User: The target is SsrA-binding protein, and the site mixes aromatic and aliphatic side chains with both kinds of charge and exposed backbone. How can a nanobody cover the greasy parts while satisfying the polar ones?

Target: MSIIQNRKAFHDYFIEEKLEAGLVLEGWEVKAIRAGRVQLKESYVDWKNGAFWLIGCHITPLQSASTHVKPDPVRPRKLLMSQAEINRFIGKVERAGYTMMALDLHYTKGNVKAEVGLAKGKKLHDKRDTEKDREWQREKQRVMKNQRGAA

Starting nanobody: AVQLQASGGGFVQPGGSLRLSCAASGFTSDIRAMGWFRQAPGKEREFVSAIALRAGSTYYADSVKGRFTISRDNSKNTVYLQMNSLRAEDTATYYCAAASLLAQFEPHRVNYWGQGTQVTVSS

Co-folded model of the target and the binder:
């Protein structure tokens, strides 16, 4: 049962391969997702400690969750994939023009899962777009600061 | 953490050559791409070249294709940038960078930056 689709991914990219991955979530995040308070639009997939991570997926806490833990709406979330799946995707994303994306969130047997895709067609001229580089630099520094704080 | 140590910059006349090197140390298993960006005074940091550390594939900005060559040593922890046929426009601070994935080799997604090394091309 679908929760949310990353419509931008299907608009801007050709999806060559997909797989279903688990997602490491905290209890407040599961509640917020069930209430529809999740966005994938600005998310991307990163690699760290032998695993893929969903970065920039915004989950807005419910009001009841605000006193539980200091929730971080954009904390990095680990994608749960078999070693064989990891090995297959990591080898493919090392080629130019390929990236990995979260395509949707959905339920499988009551659990939140992510459809993860190998995407092609990202425009190469983005590497030369200086206005985009400035905007991305500000956002990266904020995200990386949050990651280092979790360590 | 990963530390990047860049070297090889300097002063050279137009048409000359320089070779930059960058050594990665620390927990390097989390990086799969390394390469170079540059920043001229008053301009934004721009992509120069990248190499996929395990696959060996190489990538270049259009402005340096045919003149610059990126390579890696056998350890896959050191990358080199051979810069030939240098022009005044190549004058910049050159930054070694490392990313966990090649797709993240952009100024705002790079995981690690080295200190810059100055390249000056002038008569």
């Amino acid at each position: 049962m679908s929760i949310i689709q990353n419509r931008k991914a299907f608009h801007d990219y050709f999806i060559e391969e997909k797989l279903e991955a688990g997602l490491v979530l905290e209890g407040w995040e599961v509640k917020a997702i069930r209430a529809g308070r999740v966005q994938l639009k600005e998310s991307y997939v990163d690699w760290k400690n032998g695993a893929f991570w969903l970065i920039g997926c915004h989950i807005t806490p419910l009001q009841s969750a605000s006193t539980h833990v200091k929730p971080d709406p954009v904390r990095p979330r680990k994608l749960l994939m078999s070693q064989a799946e990891i090995n297959r995707f990591i080898g493919k994303v090392e080629r130019a023009g390929y990236t990995m994306m979260a395509l949707d969130l959905h339920y499988t047997k009551g659990n939140v899962k992510a459809e993860v895709g190998l995407a092609k067609g990202k425009k190469l001229h983005d590497k030369r777009d200086t206005e985009k580089d400035r905007e991305w630099q500000r956002e990266k520094q904020r995200v990386m600061k949050n990651q280092r704080g979790a360590a | 953490a990963v530390q990047l140590q860049a070297s090889g910059g300097g002063f050279v006349q137009p048409g000359g050559s320089l070779r930059l090197s960058c050594a990665a140390s620390g927990f390097t298993s989390d990086i799969r791409a390394m390469g170079w960006f540059r920043q001229a005074p008053g301009k934004e940091r721009e992509f120069v070249s990248a190499i996929a550390l395990r696959a060996g594939s190489t990538y270049y900005a259009d402005s340096v294709k045919g003149r610059f060559t990126i390579s890696r040593d056998n350890s896959k922890n050191t990358v080199y940038l051979q810069m030939n046929s240098l022009r005044a426009e190549d004058t910049a601070t050159y930054y070694c960078a490392a990313a966990s994935l090649l797709a993240q080799f952009e100024p705002h997604r790079v995981n690690y930056w080295g200190q810059g090394t100055q390249v000056t091309v002038s008569s």

Model: That depends on which side chains its binding loops, CDR1 to CDR3, present. All structures and outcomes here are computed predictions, with no assay behind them. Numbering runs sequentially along each chain, not by an antibody scheme.

User: By your best estimate, does D30G+F105S strengthen, weaken or preserve binding?

Model: Weakens, by this estimate. Binder Asp30 in CDR1 rests against target Lys48 and hydrogen-bonds to the target's Asn49 backbone, while binder Phe105 in CDR3 has no steady partner. The variant cannot be placed reliably, and neither change can be blamed alone.

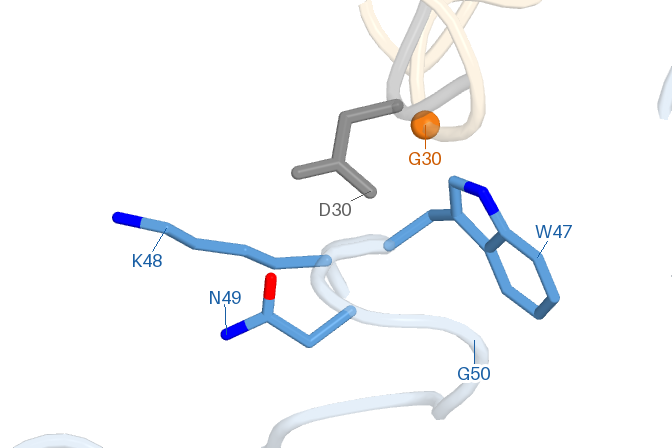
D30G laid onto the earlier pose, with the old side chain gray, the new residue orange and target Trp47, Lys48, Asn49 and Gly50 blue. Dashes in these pictures mark polar contacts in a single prediction; a bond that most other predictions lack is treated as absent in the text.

User: Say we put S29Y into the binder. Gain, loss or no real change?

Model: A predicted loss. Binder Ser29 in CDR1 only grazes target Trp47, yet tyrosine leaves no dependable binding mode. So faint a contact does not explain the result.

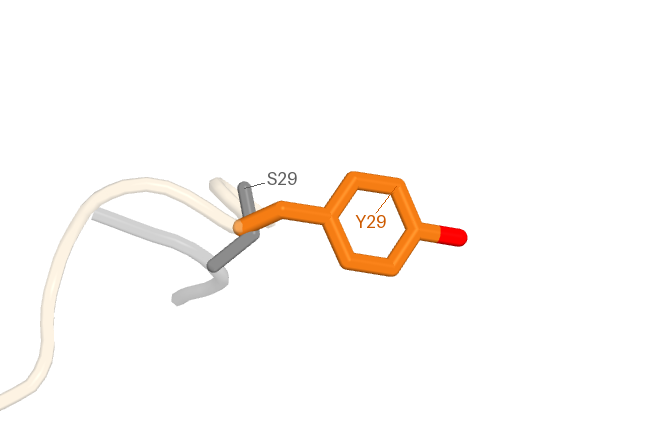
S29Y, with no target residue near enough to draw.

User: After N111Y, does the nanobody bind more or less avidly?

Model: More avidly, the prediction suggests, so this becomes the current lead. Binder Asn111 in CDR3 scarcely reaches target Asp46, whereas tyrosine hydrogen-bonds to it. The longer side chain probably brings a donor within range of the carboxylate.

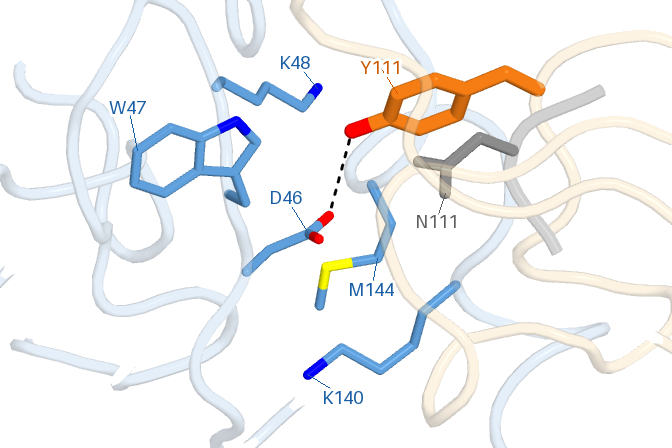
N111Y with target Asp46, Trp47 and Lys48.

User: Describe the predicted affinity after R32V+S100H.

Model: It falls sharply. Binder Arg32 in CDR1 lies against target Trp47 and Ile90 and forms a salt bridge with target Glu94. Binder Ser100 in CDR3 touches the same tryptophan and hydrogen-bonds to target Asp46. The variant has no reliable placement, and lost charge, added bulk or both could be responsible.

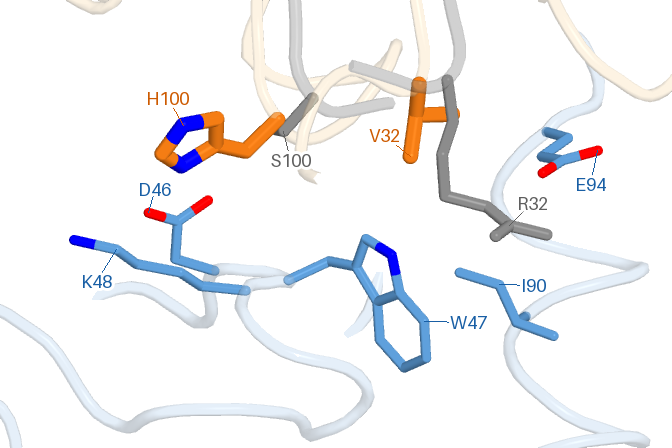
R32V+S100H with target Asp46, Trp47, Ile90 and Glu94.

User: Would A52H+S100T strengthen, weaken or preserve binding?

Model: Weaken it greatly, by this estimate. Binder Ala52 in CDR2 just brushes target Glu94, and binder Ser100 sits against target Asp46 and Trp47. No convincing complex emerges. Threonine keeps a hydroxyl, but both changes add volume, so crowding at either position is plausible.

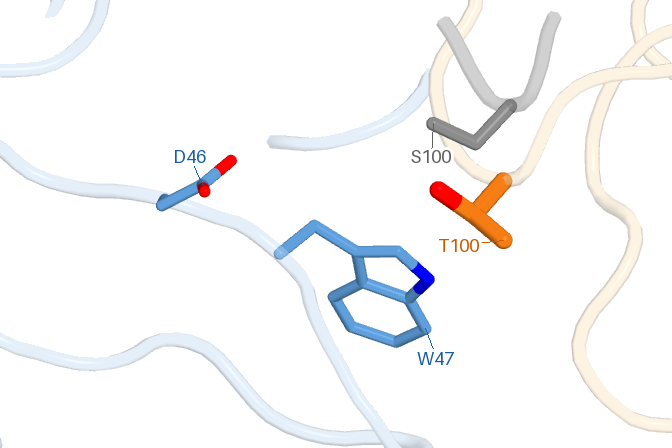
S100T with target Asp46 and Trp47.

User: Suppose we make A55Y+Y59V. Gain, loss or neither?

Model: A large predicted loss. In the binder's CDR2, Ala55 meets target Glu94 and Tyr59 leans on target Ala96. Enlarging one while shrinking the other leaves the pose uncertain, and this step cannot separate their effects.

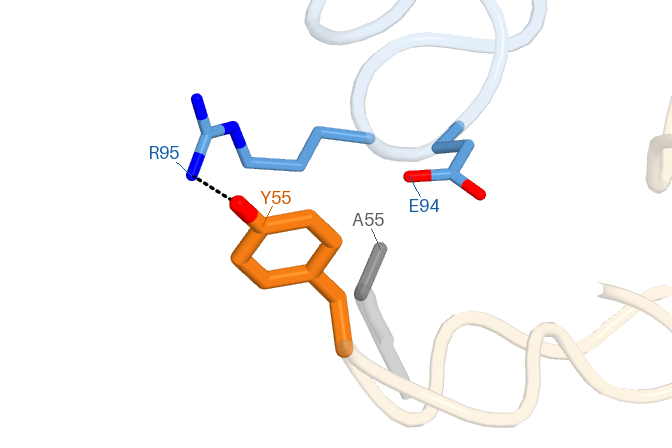
A55Y with target Glu94 and Arg95.

User: With R32K+R54I, is binding tighter or looser?

Model: Looser, as modelled. Binder Lys32 still touches target Trp47 and Ile90 but loses the salt bridge to target Glu94. Binder Ile54 in CDR2 settles against that glutamate, which Arg54 only skims. The pose moves, and binder His108 leaves target Gln137. The missing bridge is a plausible cause, though it is not isolated.

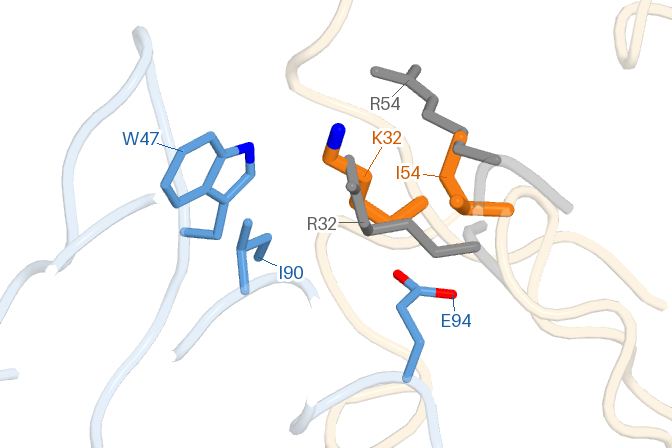
R32K+R54I with target Trp47, Ile90 and Glu94.

User: What does A103N do to predicted affinity?

Model: It falls. Alanine and asparagine at this CDR3 position both contact target Thr99, but the binder shifts and its His108 parts from target Gln137. A larger, polar group may fit less comfortably, although the contacts give no clear cause.

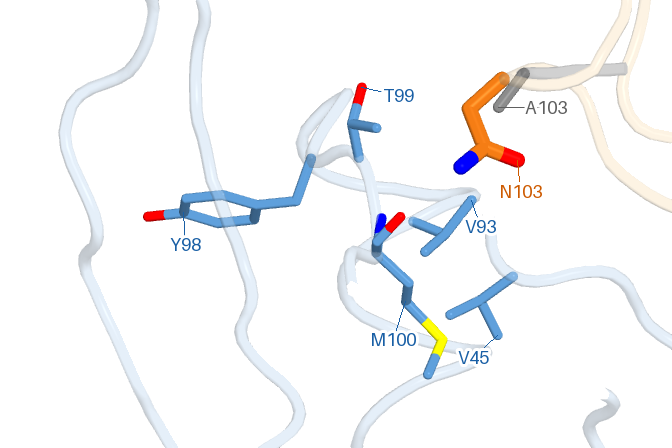
A103N with target Val93, Tyr98 and Thr99.

User: Do you expect R109Q to strengthen, weaken or preserve binding?

Model: To weaken it greatly, by this estimate. Binder Arg109 in CDR3 lies against target Tyr44, and glutamine yields no trustworthy pose. Arginine's flat, cationic end suits aromatic rings, which a shorter, neutral amide may not match.

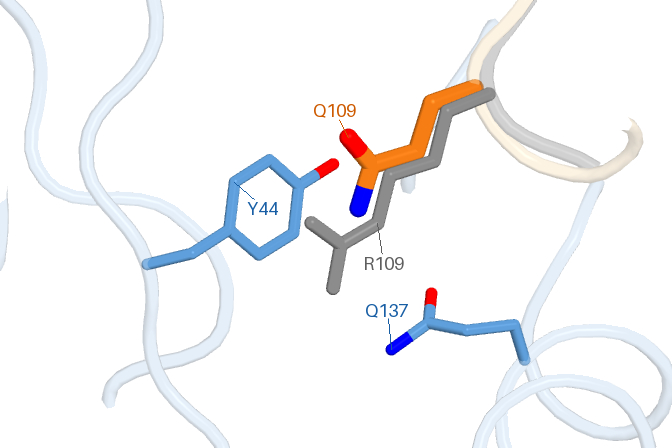
R109Q laid onto the earlier pose, with target Tyr44 and Gln137.

User: Say we introduce S100M. Gain, loss or no real change?

Model: A large predicted loss. Methionine removes the hydroxyl of binder Ser100, a hydrogen-bond partner of target Asp46, and adds bulk beside target Trp47. The variant cannot be positioned with confidence. This single change suggests a need for a small polar residue, consistent with the paired histidine and threonine changes.

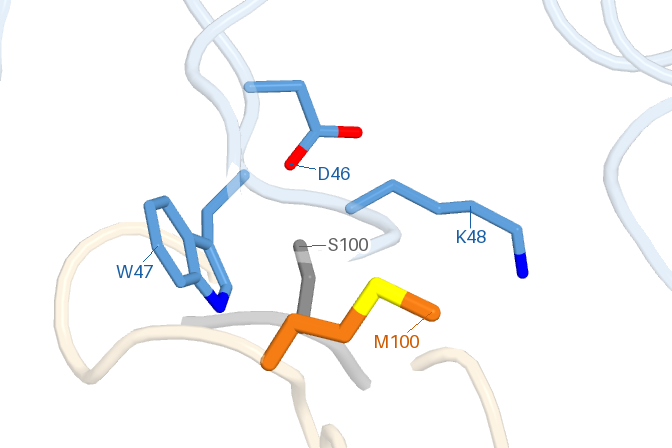
S100M with target Asp46, Trp47 and Lys48.

User: After D30S, is binding more or less avid?

Model: Far less avid, as computed. Binder Asp30 contacts the target's Lys48 and Asn49 backbone, while serine gives no settled arrangement. Like glycine earlier, it removes a negative charge beside a lysine, so the carboxylate probably matters.

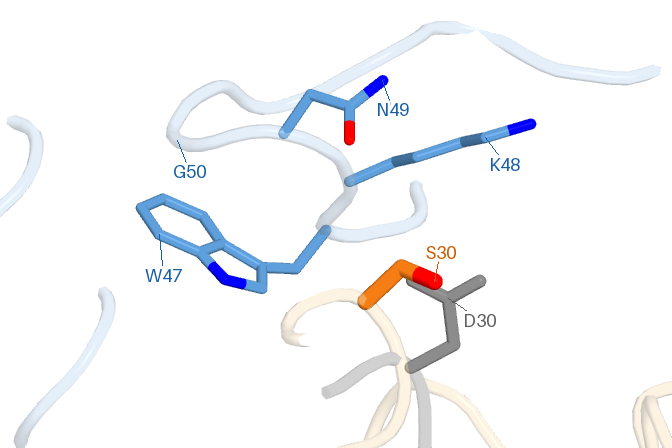
D30S with target Lys48, Asn49 and Gly50.

User: How does predicted affinity respond to S57F?

Model: It drops. Binder Ser57 in CDR2 hydrogen-bonds to the backbone of target Glu94. Phenylalanine instead presses against target Glu94 and Arg95, the pose moves, and binder Ala55 loses its contact with that glutamate. The new packing apparently fails to repay those losses.

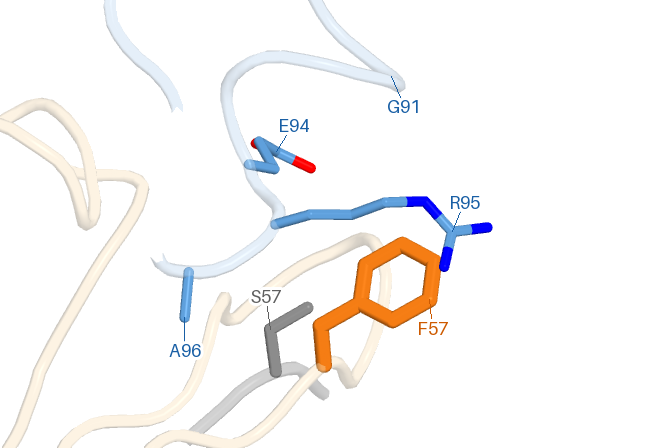
S57F with target Glu94, Arg95 and Ala96.

User: What is your estimate for R54D+Q104N: stronger, weaker or preserved?

Model: Stronger, by this estimate, and both changes join N111Y in the current lead. Like the glutamine, binder Asn104 in CDR3 touches target Tyr44 and bonds to the target's Val45 backbone, but it turns a simple contact with target Asp46 into a hydrogen bond. Binder Asp54 brings a like charge near target Glu94, and the shifted pose separates binder His108 from target Gln137. Asparagine's chemistry looks more favorable, but neither change can take the credit alone.

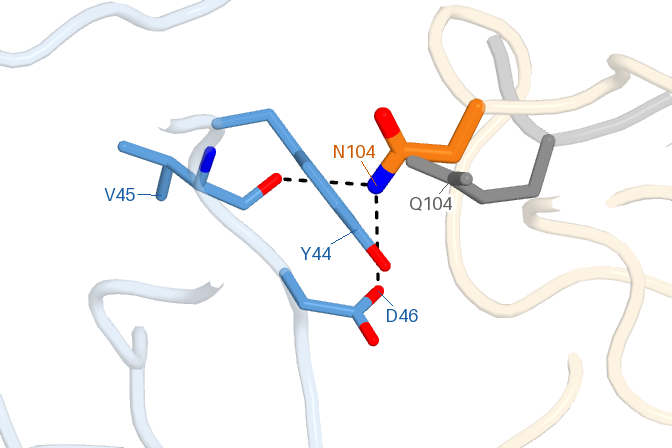
Q104N with target Tyr44, Val45 and Asp46.

User: Suppose we add R32H. Gain, loss or no real change?

Model: A large predicted loss. Binder Arg32 covers target Trp47 and Ile90 while pairing with target Glu94, and histidine leaves no credible pose. Shorter and mostly neutral, it probably cannot do both jobs, which agrees with the earlier steps involving valine and lysine.

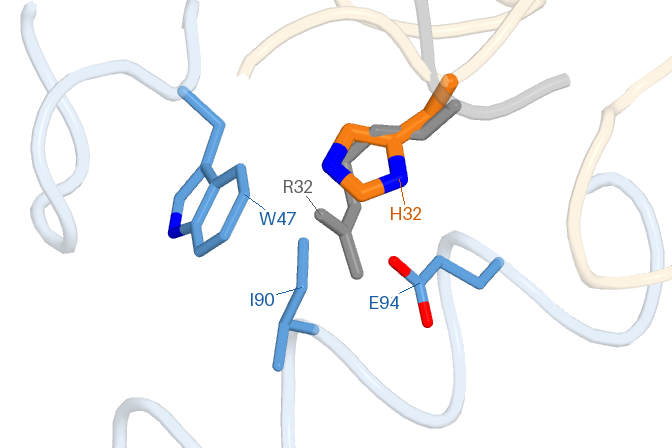
R32H with target Trp47, Ile90 and Glu94.

User: After S57D, does the nanobody bind more or less avidly?

Model: Apparently neither; predicted binding looks about the same, so the current lead keeps Ser57. As the pose adjusts, aspartate stays against target Arg95 and hydrogen-bonds to the target backbone at Ala96 instead of Glu94. One backbone bond seems to substitute for the other, an exchange phenylalanine's side chain cannot offer.

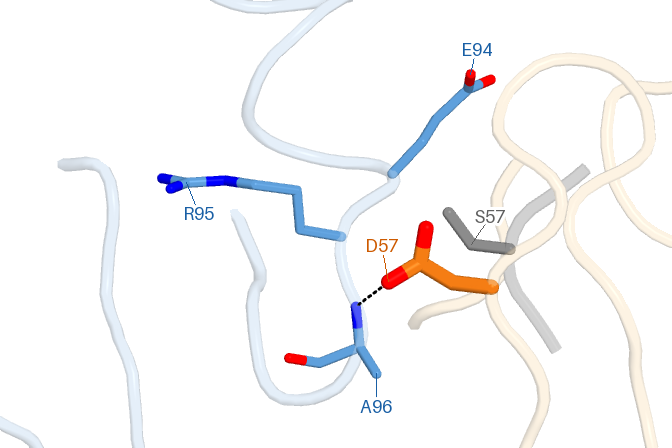
S57D with target Glu94, Arg95 and Ala96.

User: Describe the effect of Y111H on predicted affinity.

Model: Predicted affinity rises, and histidine replaces tyrosine in the current lead. Both hydrogen-bond to target Asp46, but the pose shifts and binder Ser100 gains a bond to the target's Trp47 backbone. The smaller ring may let CDR3 settle better while still reaching the carboxylate that asparagine only grazes.

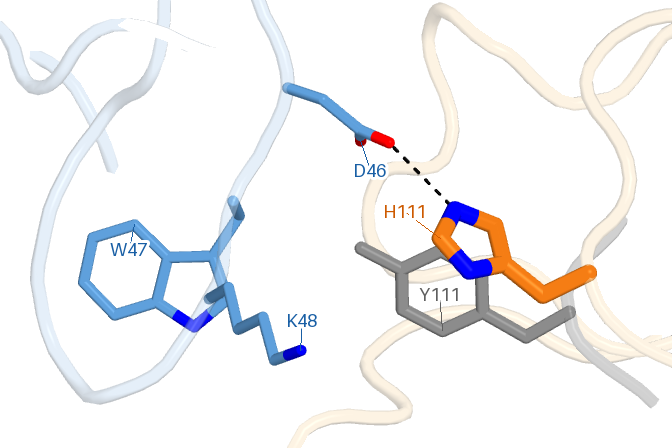
Y111H with target Asp46, Trp47 and Lys48.

User: Does L101P strengthen, weaken or preserve binding?

Model: Weakens it greatly, by this estimate. Binder Leu101 in CDR3 nestles against target Asp46, Trp47 and Phe52, whereas proline meets target Val93 instead. In the altered pose, binder Ala55 reaches target Arg95, but binder Ser100 and Asn104 lose their bonds to the target backbone, and Asn104 leaves target Tyr44. Proline probably both removes hydrophobic cover and bends the loop.

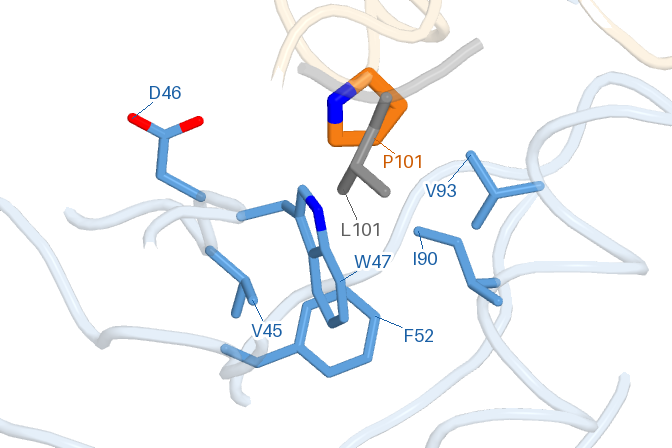
L101P with target Asp46, Trp47, Phe52 and Val93.

User: Which design comes out best overall?

Model: The one carrying R54D+Q104N+N111H relative to the start. It is predicted to bind far better than the starting nanobody, with moderate confidence in the modelled interface.

Final nanobody: AVQLQASGGGFVQPGGSLRLSCAASGFTSDIRAMGWFRQAPGKEREFVSAIALDAGSTYYADSVKGRFTISRDNSKNTVYLQMNSLRAEDTATYYCAAASLLANFEPHRVHYWGQGTQVTVSS

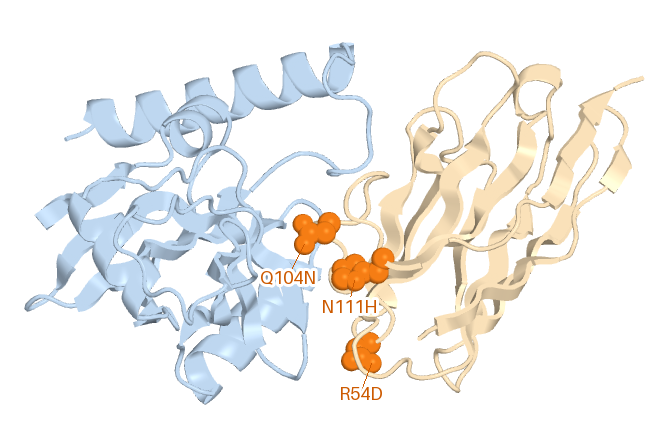
The whole final complex, with the target pale blue, the binder pale orange and the side chains that differ from the start as orange spheres.

User: What does this target want from a binder?

Model: The predictions favor hydrogen-bond donors facing target Asp46, here binder Asn104 and His111, though Asn104 arrives together with Asp54 and its own share is unknown. Around target Trp47, they favor the binder's small, polar Ser100, its hydrophobic Leu101 and its long, cationic Arg32, which also pairs with target Glu94. They also favor keeping acidic binder Asp30 beside target Lys48, and binder Arg109 against the ring of target Tyr44.

Binder position 57 accepts serine or aspartate, each bonding to the target backbone. The predictions argue against tyrosine at binder position 29, phenylalanine at 57, extra bulk at 100, proline at 101, asparagine at 103, and removing the charge at 30, 32 or 109.